Side-chain edits to a nanobody against a spore germination immunoglobulin-like domain

The target is a bacterial spore germination immunoglobulin-like domain-containing protein from Actinomycetes.

Target sequence: MASISTLSVTGTASTREKVALPDGGVLTVKLVSPDGEVLAASASVAGDGPTPFELSVDAALVPDPDTLRLWAMLRTDVGVWGTPELVTVREELQLSRVDA

Starting nanobody, numbered sequentially along its chain: QVQLQESGGGLVQAGGSLRLSCTTSGFTISTNIMSWFRQAPGEEREFVGEIWPSSGSTRYADSVKGRFTISRDNAKNTFYLQMNSLKTEDTAVYYCARLNYSYNSSGYSYSADPWGQGTQVTVSS

Co-folded model of the target and the binder:
């Protein structure tokens, strides 16, 4: 056990609208500091319905965990959803359509 | 091997003071979340306070705020709880721990990795 204390962030992401999503979409989630630095990132295969995500970062890199934010993007064959603005860390991310 | 060992517990009269020590090996306290918890008989383990690794910021449970102070000595890999103005309700086994935090469906939760073995503090009236 030579590891360092960690802060992990888990949750699910789903589209705000009820839409049927094809298989093979990609959900990207980033944990972002107040200075705009990406502290952790994950990519997951997404389908119809909520997609789980997991991120982990060394606690020493996070002066105040209440300042952390999430950015997310779901790319599919039928559109792109995301977080137009950074959001607070939470269990359920509600993604908005962001492509033209 | 990661180990935590509490010491400094004992019997003290209300209004008195004690200083607990947590000596660690197998990891560096300055890069970890270090915390104190306590457990009275028949009760669940209760958060007392913690020190955060990068900032050195401390926070405390409301029941001990202003009376207890956390500090660390990185050269000795040792972490302290100074307890002043002790009350009979402070009677408990005190544990040190290294924590990990999880942000999930309920907000923050924690897990100890690991707990210390505990040291008894008894405050008599």
């Amino acid at each position: 056990m030579a590891s360092i204390s960690t802060l992990s962030v888990t949750g699910t992401a789903s589209t705000r609208e009820k839409v049927a999503l094809p298989d093979g979409g990609v959900l990207t989630v980033k944990l972002v500091s107040p200075d705009g630095e990406v502290l952790a990132a994950s990519a997951s295969v997404a389908g119809d319905g909520p997609t789980p995500f997991e991120l982990s970062v060394d606690a020493a890199l996070v002066p105040d965990p209440d300042t952390l934010r999430l950015w997310a993007m779901l790319r599919t064959d039928v559109g792109v959803w995301g977080t137009p603005e950074l959001v607070t860390v939470r269990e359920e991310l509600q993604l908005s359509r962001v492509d033209a | 091997q990661v180990q935590l060992q509490e010491s400094g517990g004992g019997l003290v009269q209300a209004g008195g003071s004690l200083r607990l020590s947590c000596t660690t090996s197998g990891f560096t306290i300055s890069t970890n979340i270090m915390s104190w918890f306590r457990q009275a008989p028949g009760e669940e383990r209760e958060f007392v306070g913690e020190i955060w690794p990068s900032s050195g910021s401390t926070r405390y449970a409301d029941s001990v705020k202003g009376r207890f102070t956390i500090s660390r000595d990185n050269a000795k890999n040792t972490f302290y709880l100074q307890m002043n103005s002790l009350k009979t309700e402070d009677t408990a086994v005190y544990y040190c721990a290294r924590l990990n935090y999880s942000y999930n469906s309920s907000g923050y939760s924690y897990s100890a990795d690991p707990w210390g073995q505990g040291t008894q503090v008894t405050v008599s009236s």

All structures and outcomes here come from computed predictions of the interface, not from measurements.

The first round makes the binder edits W52L and P53L in CDR2, and the modelled interaction gets much weaker. Originally, W52 hydrogen-bonds to the backbone of target V62 and rests on target P65, while P53 lies against target A59 and A60. Leucine offers neither the indole's hydrogen bond nor proline's rigidity, which may matter, but the variant cannot be placed reliably. The starting design remains the current lead.

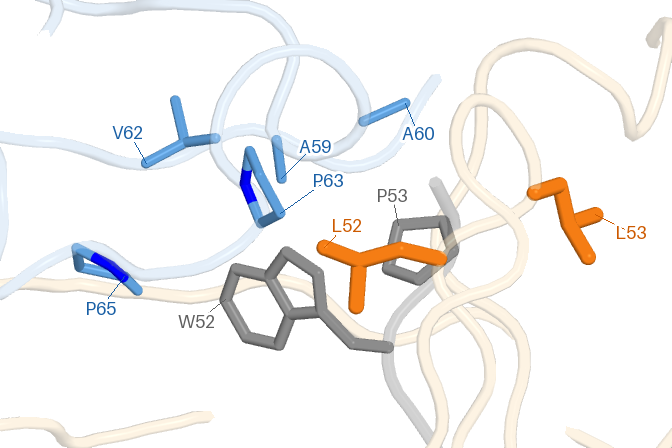
W52L and P53L near target A59, A60, V62 and P65, with old side chains gray, new ones orange and target residues blue. Here and below, any dashes link polar atoms that lie close in one sampled model; the text follows the consensus of the predictions, so the two can differ.

Pairing S54W in CDR2 with Y108W in CDR3 leaves the modelled interaction essentially unchanged. W54 extends the contact with target A60 to L61 and P63. W108 reaches target V89 but gives up tyrosine's hydrogen bond to the target P65 backbone. Gains and losses may cancel, and neither edit is kept.

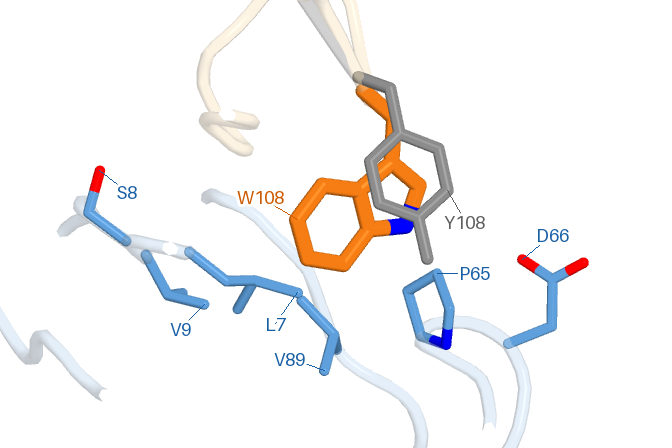
Y108W beside target L7, P65 and V89.

With S57R in CDR2 and S105G in CDR3, the modelled interaction becomes much stronger. R57 only grazes target P63 and D64, and G105 trades serine's contact with target E91 for a faint one with V89 and R90. Nearby, however, binder N104 gains a backbone hydrogen bond with target E91, and binder Y103 leaves target V9 to meet P65 and hydrogen-bond to D66. Glycine's flexibility may let the loop settle, although its effect cannot be separated from arginine's. Both edits enter the current lead.

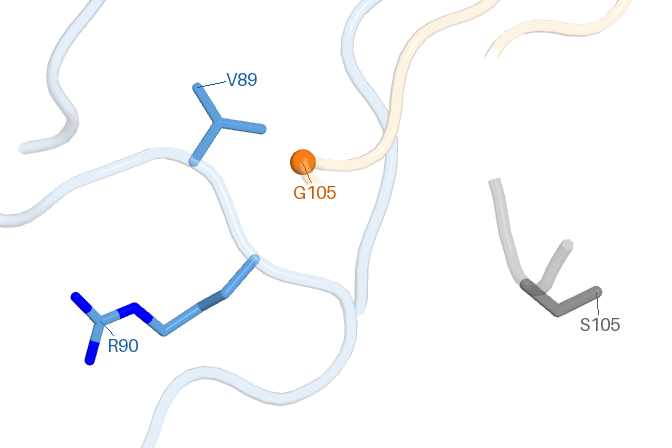
S105G near target V89 and R90, with the old binder laid onto the new pose.

The next round combines I33V in CDR1 with Y108T and is expected to hurt badly. Valine keeps the contacts with target S5 but no longer reaches A59, and threonine loses tyrosine's contact with target P65. Both replacements may be too short to fill their sites, and they are discarded.

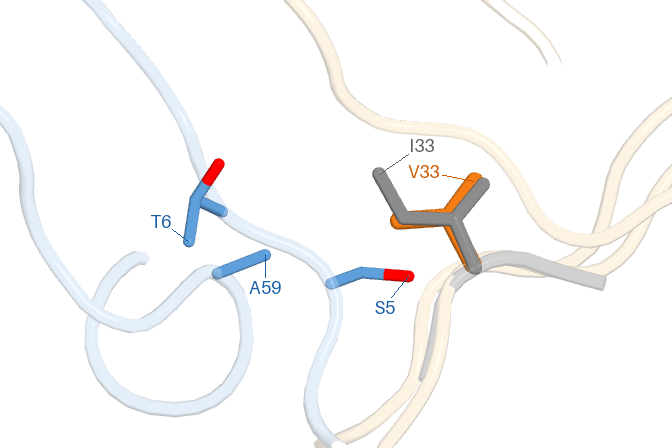
I33V beside target S5, T6 and A59.

After N32D in CDR1 and N104V in CDR3, the modelled interaction is far weaker. D32 loses contact with target I4 and a hydrogen bond to the S5 side chain. V104 still touches target E91 but loses both its backbone and side-chain hydrogen bonds there. Asparagine's amide can donate hydrogen bonds, which plausibly suits both sites, and both asparagines stay.

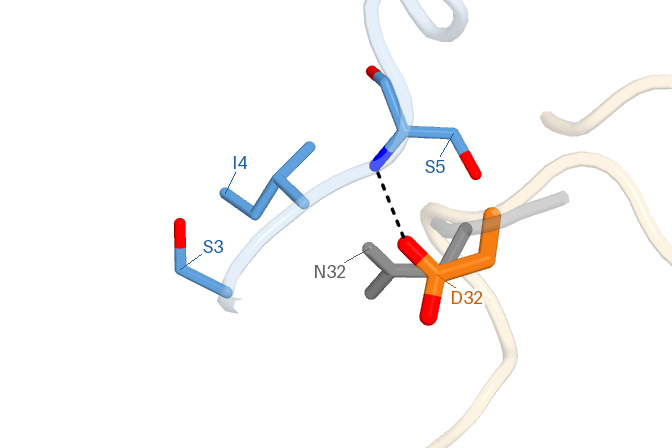
N32D beside target S3, I4 and S5.

Introducing R57K and, in CDR3, L99K also weakens the modelled interaction greatly. K57 loses arginine's marginal contact with target P63 and D64, while K99 retains the backbone hydrogen bond to target S5. These small differences do not explain the result, and the pair is dropped.

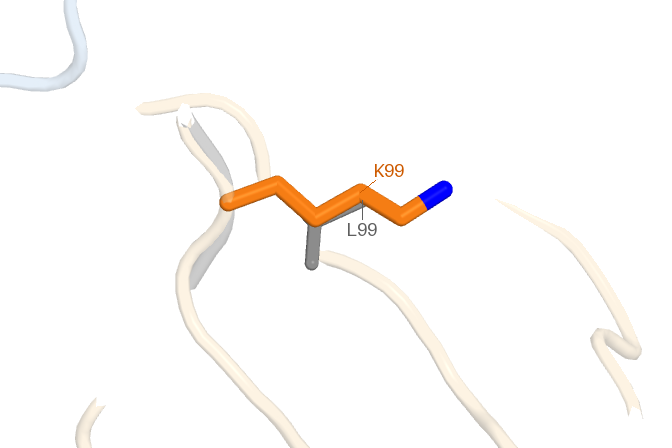
L99K, with no target residue close enough to be drawn.

M34I in CDR1, together with Y108R, is expected to hurt. Binder position 34 has no consistent target contact either way. R108 exchanges the ring's packing against target P65 for a salt bridge with D66. The charge pair may be a poor substitute for an aromatic surface, though an indirect effect of M34I is possible. The current lead stands.

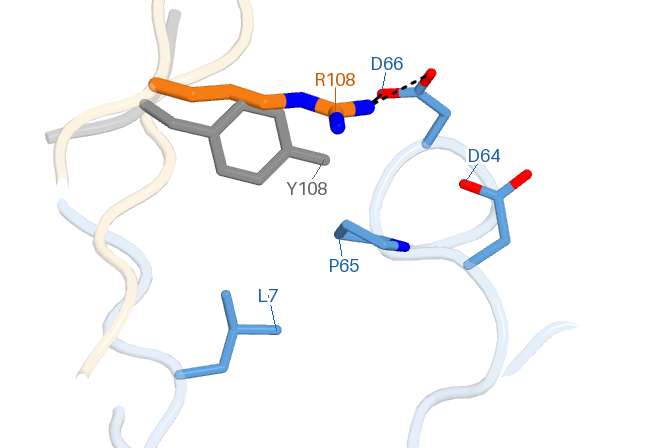
Y108R near target P65 and D66.

A round with the CDR3 edits N100R and G105P gives a much weaker modelled interaction. N100 hydrogen-bonds to the backbone and side chain of target T6, whereas the longer arginine lies against target I4. P105 touches target V89, R90 and E91, but hydrogen bonds from binder R98 to target S3 and binder Y103 to target T10 disappear. The added packing apparently cannot offset these losses, and neither edit survives.

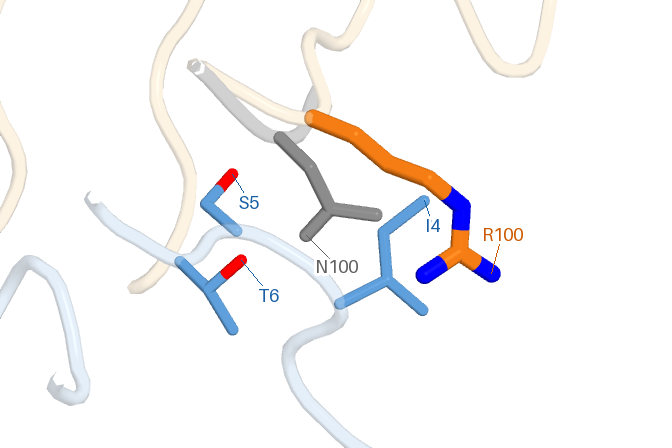
N100R beside target I4, S5 and T6.

R98Q and G105L, both in CDR3, are expected to hurt considerably. Q98 hydrogen-bonds to the side chains of target S3 and S5 but releases the S3 backbone. L105 rests on target E91, while binder N104 loses its backbone bond to that residue and binder Y103 and Y108 leave target P65. Leucine's bulk may displace the loop. Both edits are set aside.

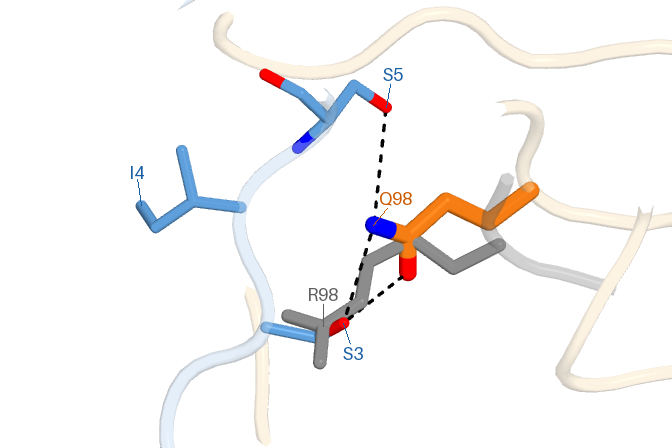
R98Q beside target S3, I4 and S5.

When G26H in CDR1 accompanies S102T in CDR3, the modelled interaction gets stronger. H26 loses glycine's slight contact with target A2. T102 sits against target S8 and T10, which serine only brushes. Threonine adds a methyl group and favors an extended backbone, so it plausibly suits this target strand, although it is not tested alone. This variant becomes the current lead.

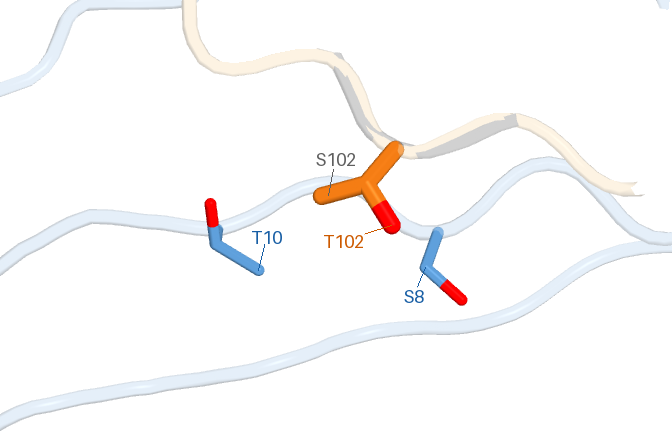
S102T beside target S8 and T10.

The CDR3 edits Y101W and Y103F make the modelled interaction weaker. Backbone pairing with target T6, S8 and T10 persists, and F103 still meets target V89. Lacking a hydroxyl, however, it cannot hydrogen-bond to target D66, and it also leaves P65. That is the visible cost, though W101 may contribute, and both tyrosines are retained.

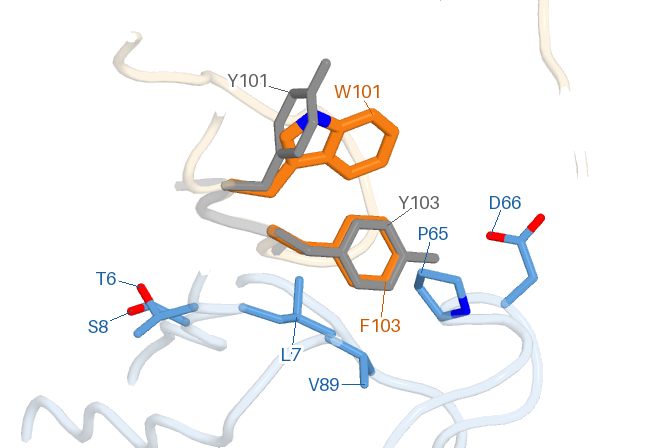
Y101W and Y103F near target T6, S8, P65, D66 and V89.

Combining S54V with N104Y is likewise expected to hurt. V54 replaces a hydrogen bond to the target A60 backbone with simple packing. Y104 lies against target T10 and E91 but forfeits asparagine's hydrogen bonds to E91. Extra surface seems not to repay the lost polar contacts, so the current lead is unchanged.

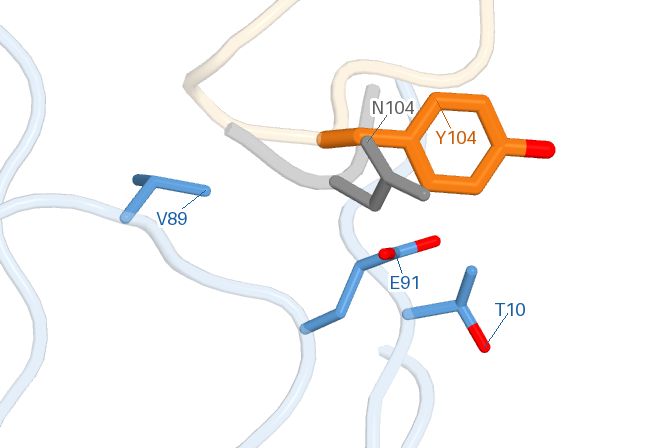
N104Y near target T10, V89 and E91.

With N32S and G105Y, the modelled interaction weakens. The short S32 scarcely reaches target S5, losing asparagine's hydrogen bonds there and its contact with I4. Y105 covers target E91 and E92, while binder N104 loses its hydrogen bonds to E91. Either disruption could be responsible, and neither edit is carried forward.

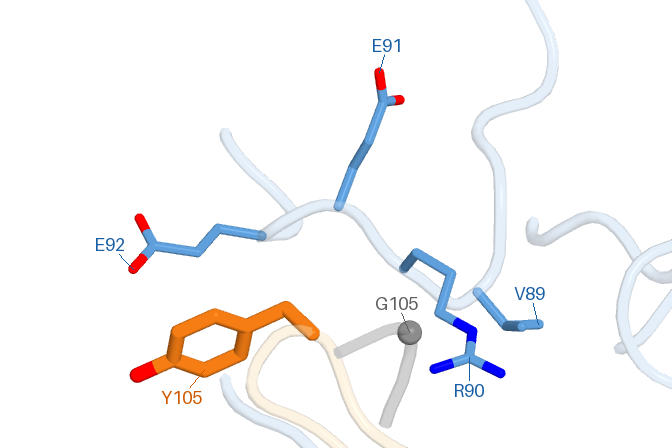
G105Y near target V89, R90, E91 and E92.

Another round introduces I33Y and Y101P, leaving the modelled interaction far weaker. Y33 keeps its backbone bond to target S5 and its contact with A59, but no longer packs against S5. P101 touches target L7 and loses the backbone pairing with T6. Proline has no amide hydrogen, which probably makes it a poor partner for the target strand. The pair is rejected.

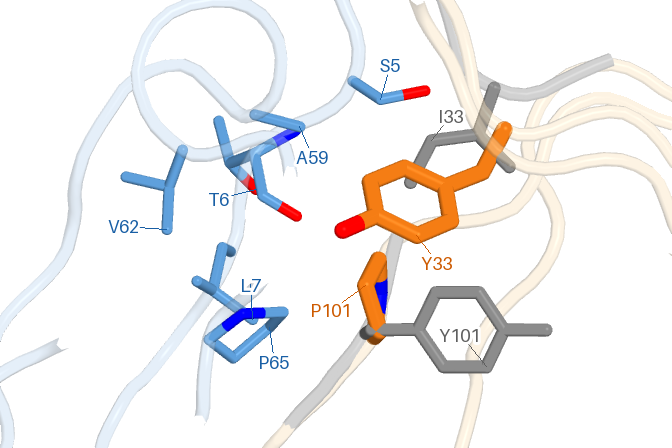
I33Y and Y101P near target S5, T6, L7 and A59.

P53Y with Y103K is expected to hurt severely. In the current lead, P53 fits against target A59 and A60, and Y103 contacts target P65, D66 and V89. Tyrosine might crowd the first site and lysine might fill the second poorly, but there is no dependable model of the variant complex to check. Both edits are abandoned.

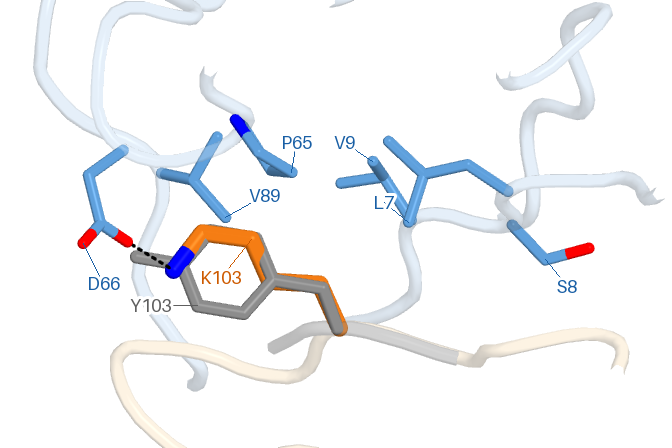
Y103K near target P65, D66 and V89.

The adjacent CDR2 edits S54G and S55Y are expected to help. G54 gives up the hydrogen bond to target A60, while Y55 spreads over target L61, V62 and P63, where serine has no lasting contact. Binder W52 switches from hydrogen-bonding to target V62 to packing against it. The new ring probably supplies useful surface, perhaps accommodated by the flexible glycine. Both edits join the current lead.

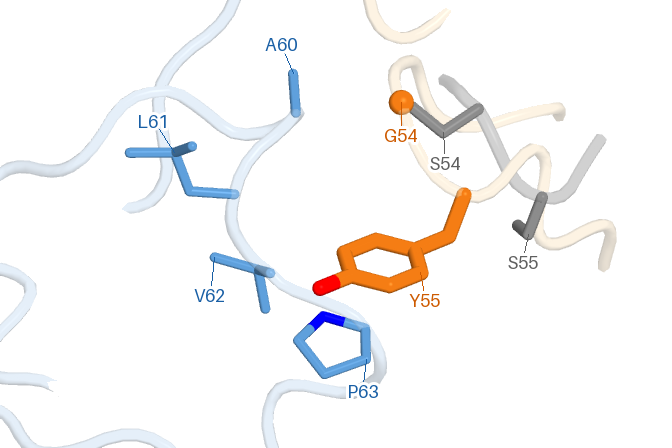
S54G and S55Y beside target A60, L61, V62 and P63.

Following P53W and R57I, the modelled interaction gets much weaker. In the current lead, R57 now forms a salt bridge with target D64, which isoleucine cannot make, and tryptophan may be too large for proline's place against target A59 and A60. The variant's placement is too uncertain to confirm either explanation, and it is not kept.

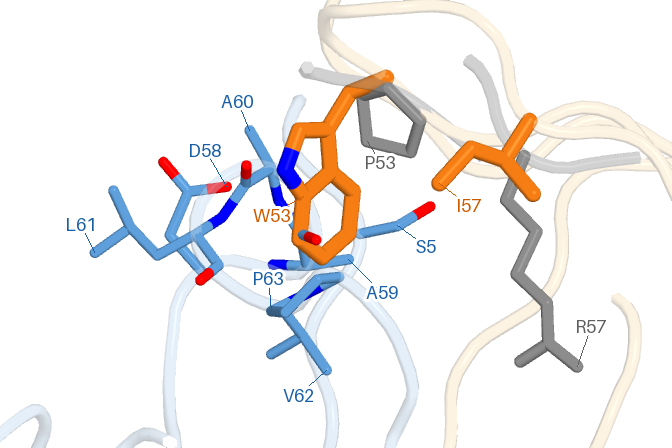
P53W and R57I near target A59, A60 and P63, with the variant laid onto the earlier design's pose.

The best design overall carries G26H, S54G, S55Y, S57R, S102T and S105G. Its interface is confidently predicted, and its modelled interaction is much stronger than that of the starting design.

Final sequence: QVQLQESGGGLVQAGGSLRLSCTTSHFTISTNIMSWFRQAPGEEREFVGEIWPGYGRTRYADSVKGRFTISRDNAKNTFYLQMNSLKTEDTAVYYCARLNYTYNGSGYSYSADPWGQGTQVTVSS

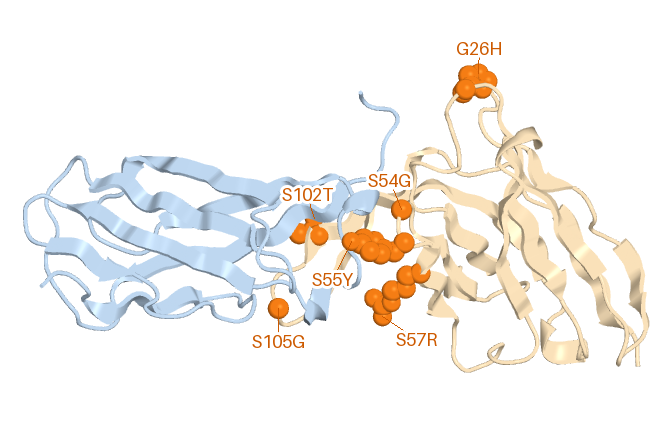
The whole final complex, with the target pale blue, the binder pale orange and side chains that differ from the start as orange spheres.

The predictions favor a binder whose CDR3 backbone, through Y101 and Y103, pairs with the target strand from T6 to T10. Around that pairing, they favor asparagines at binder positions 32, 100 and 104 for hydrogen bonds to target S5, T6 and E91, respectively. Isoleucine at binder position 33 spans target S5 and A59, threonine at 102 lies along the strand, and tyrosine at 103 offers both a ring and a hydroxyl for target D66. Glycine is preferred at binder position 105, and an aromatic residue at 108 beside target P65. In CDR2, W52, a compact P53 and Y55 cover target residues between A59 and P65, while R57 supplies a positive charge for target D64.

The predictions disfavor proline at binder position 101, bulky residues at 53 or 105, and trading established hydrogen bonds for packing at 100 or 104. Because every round changes two residues together, these preferences for individual positions remain inferences.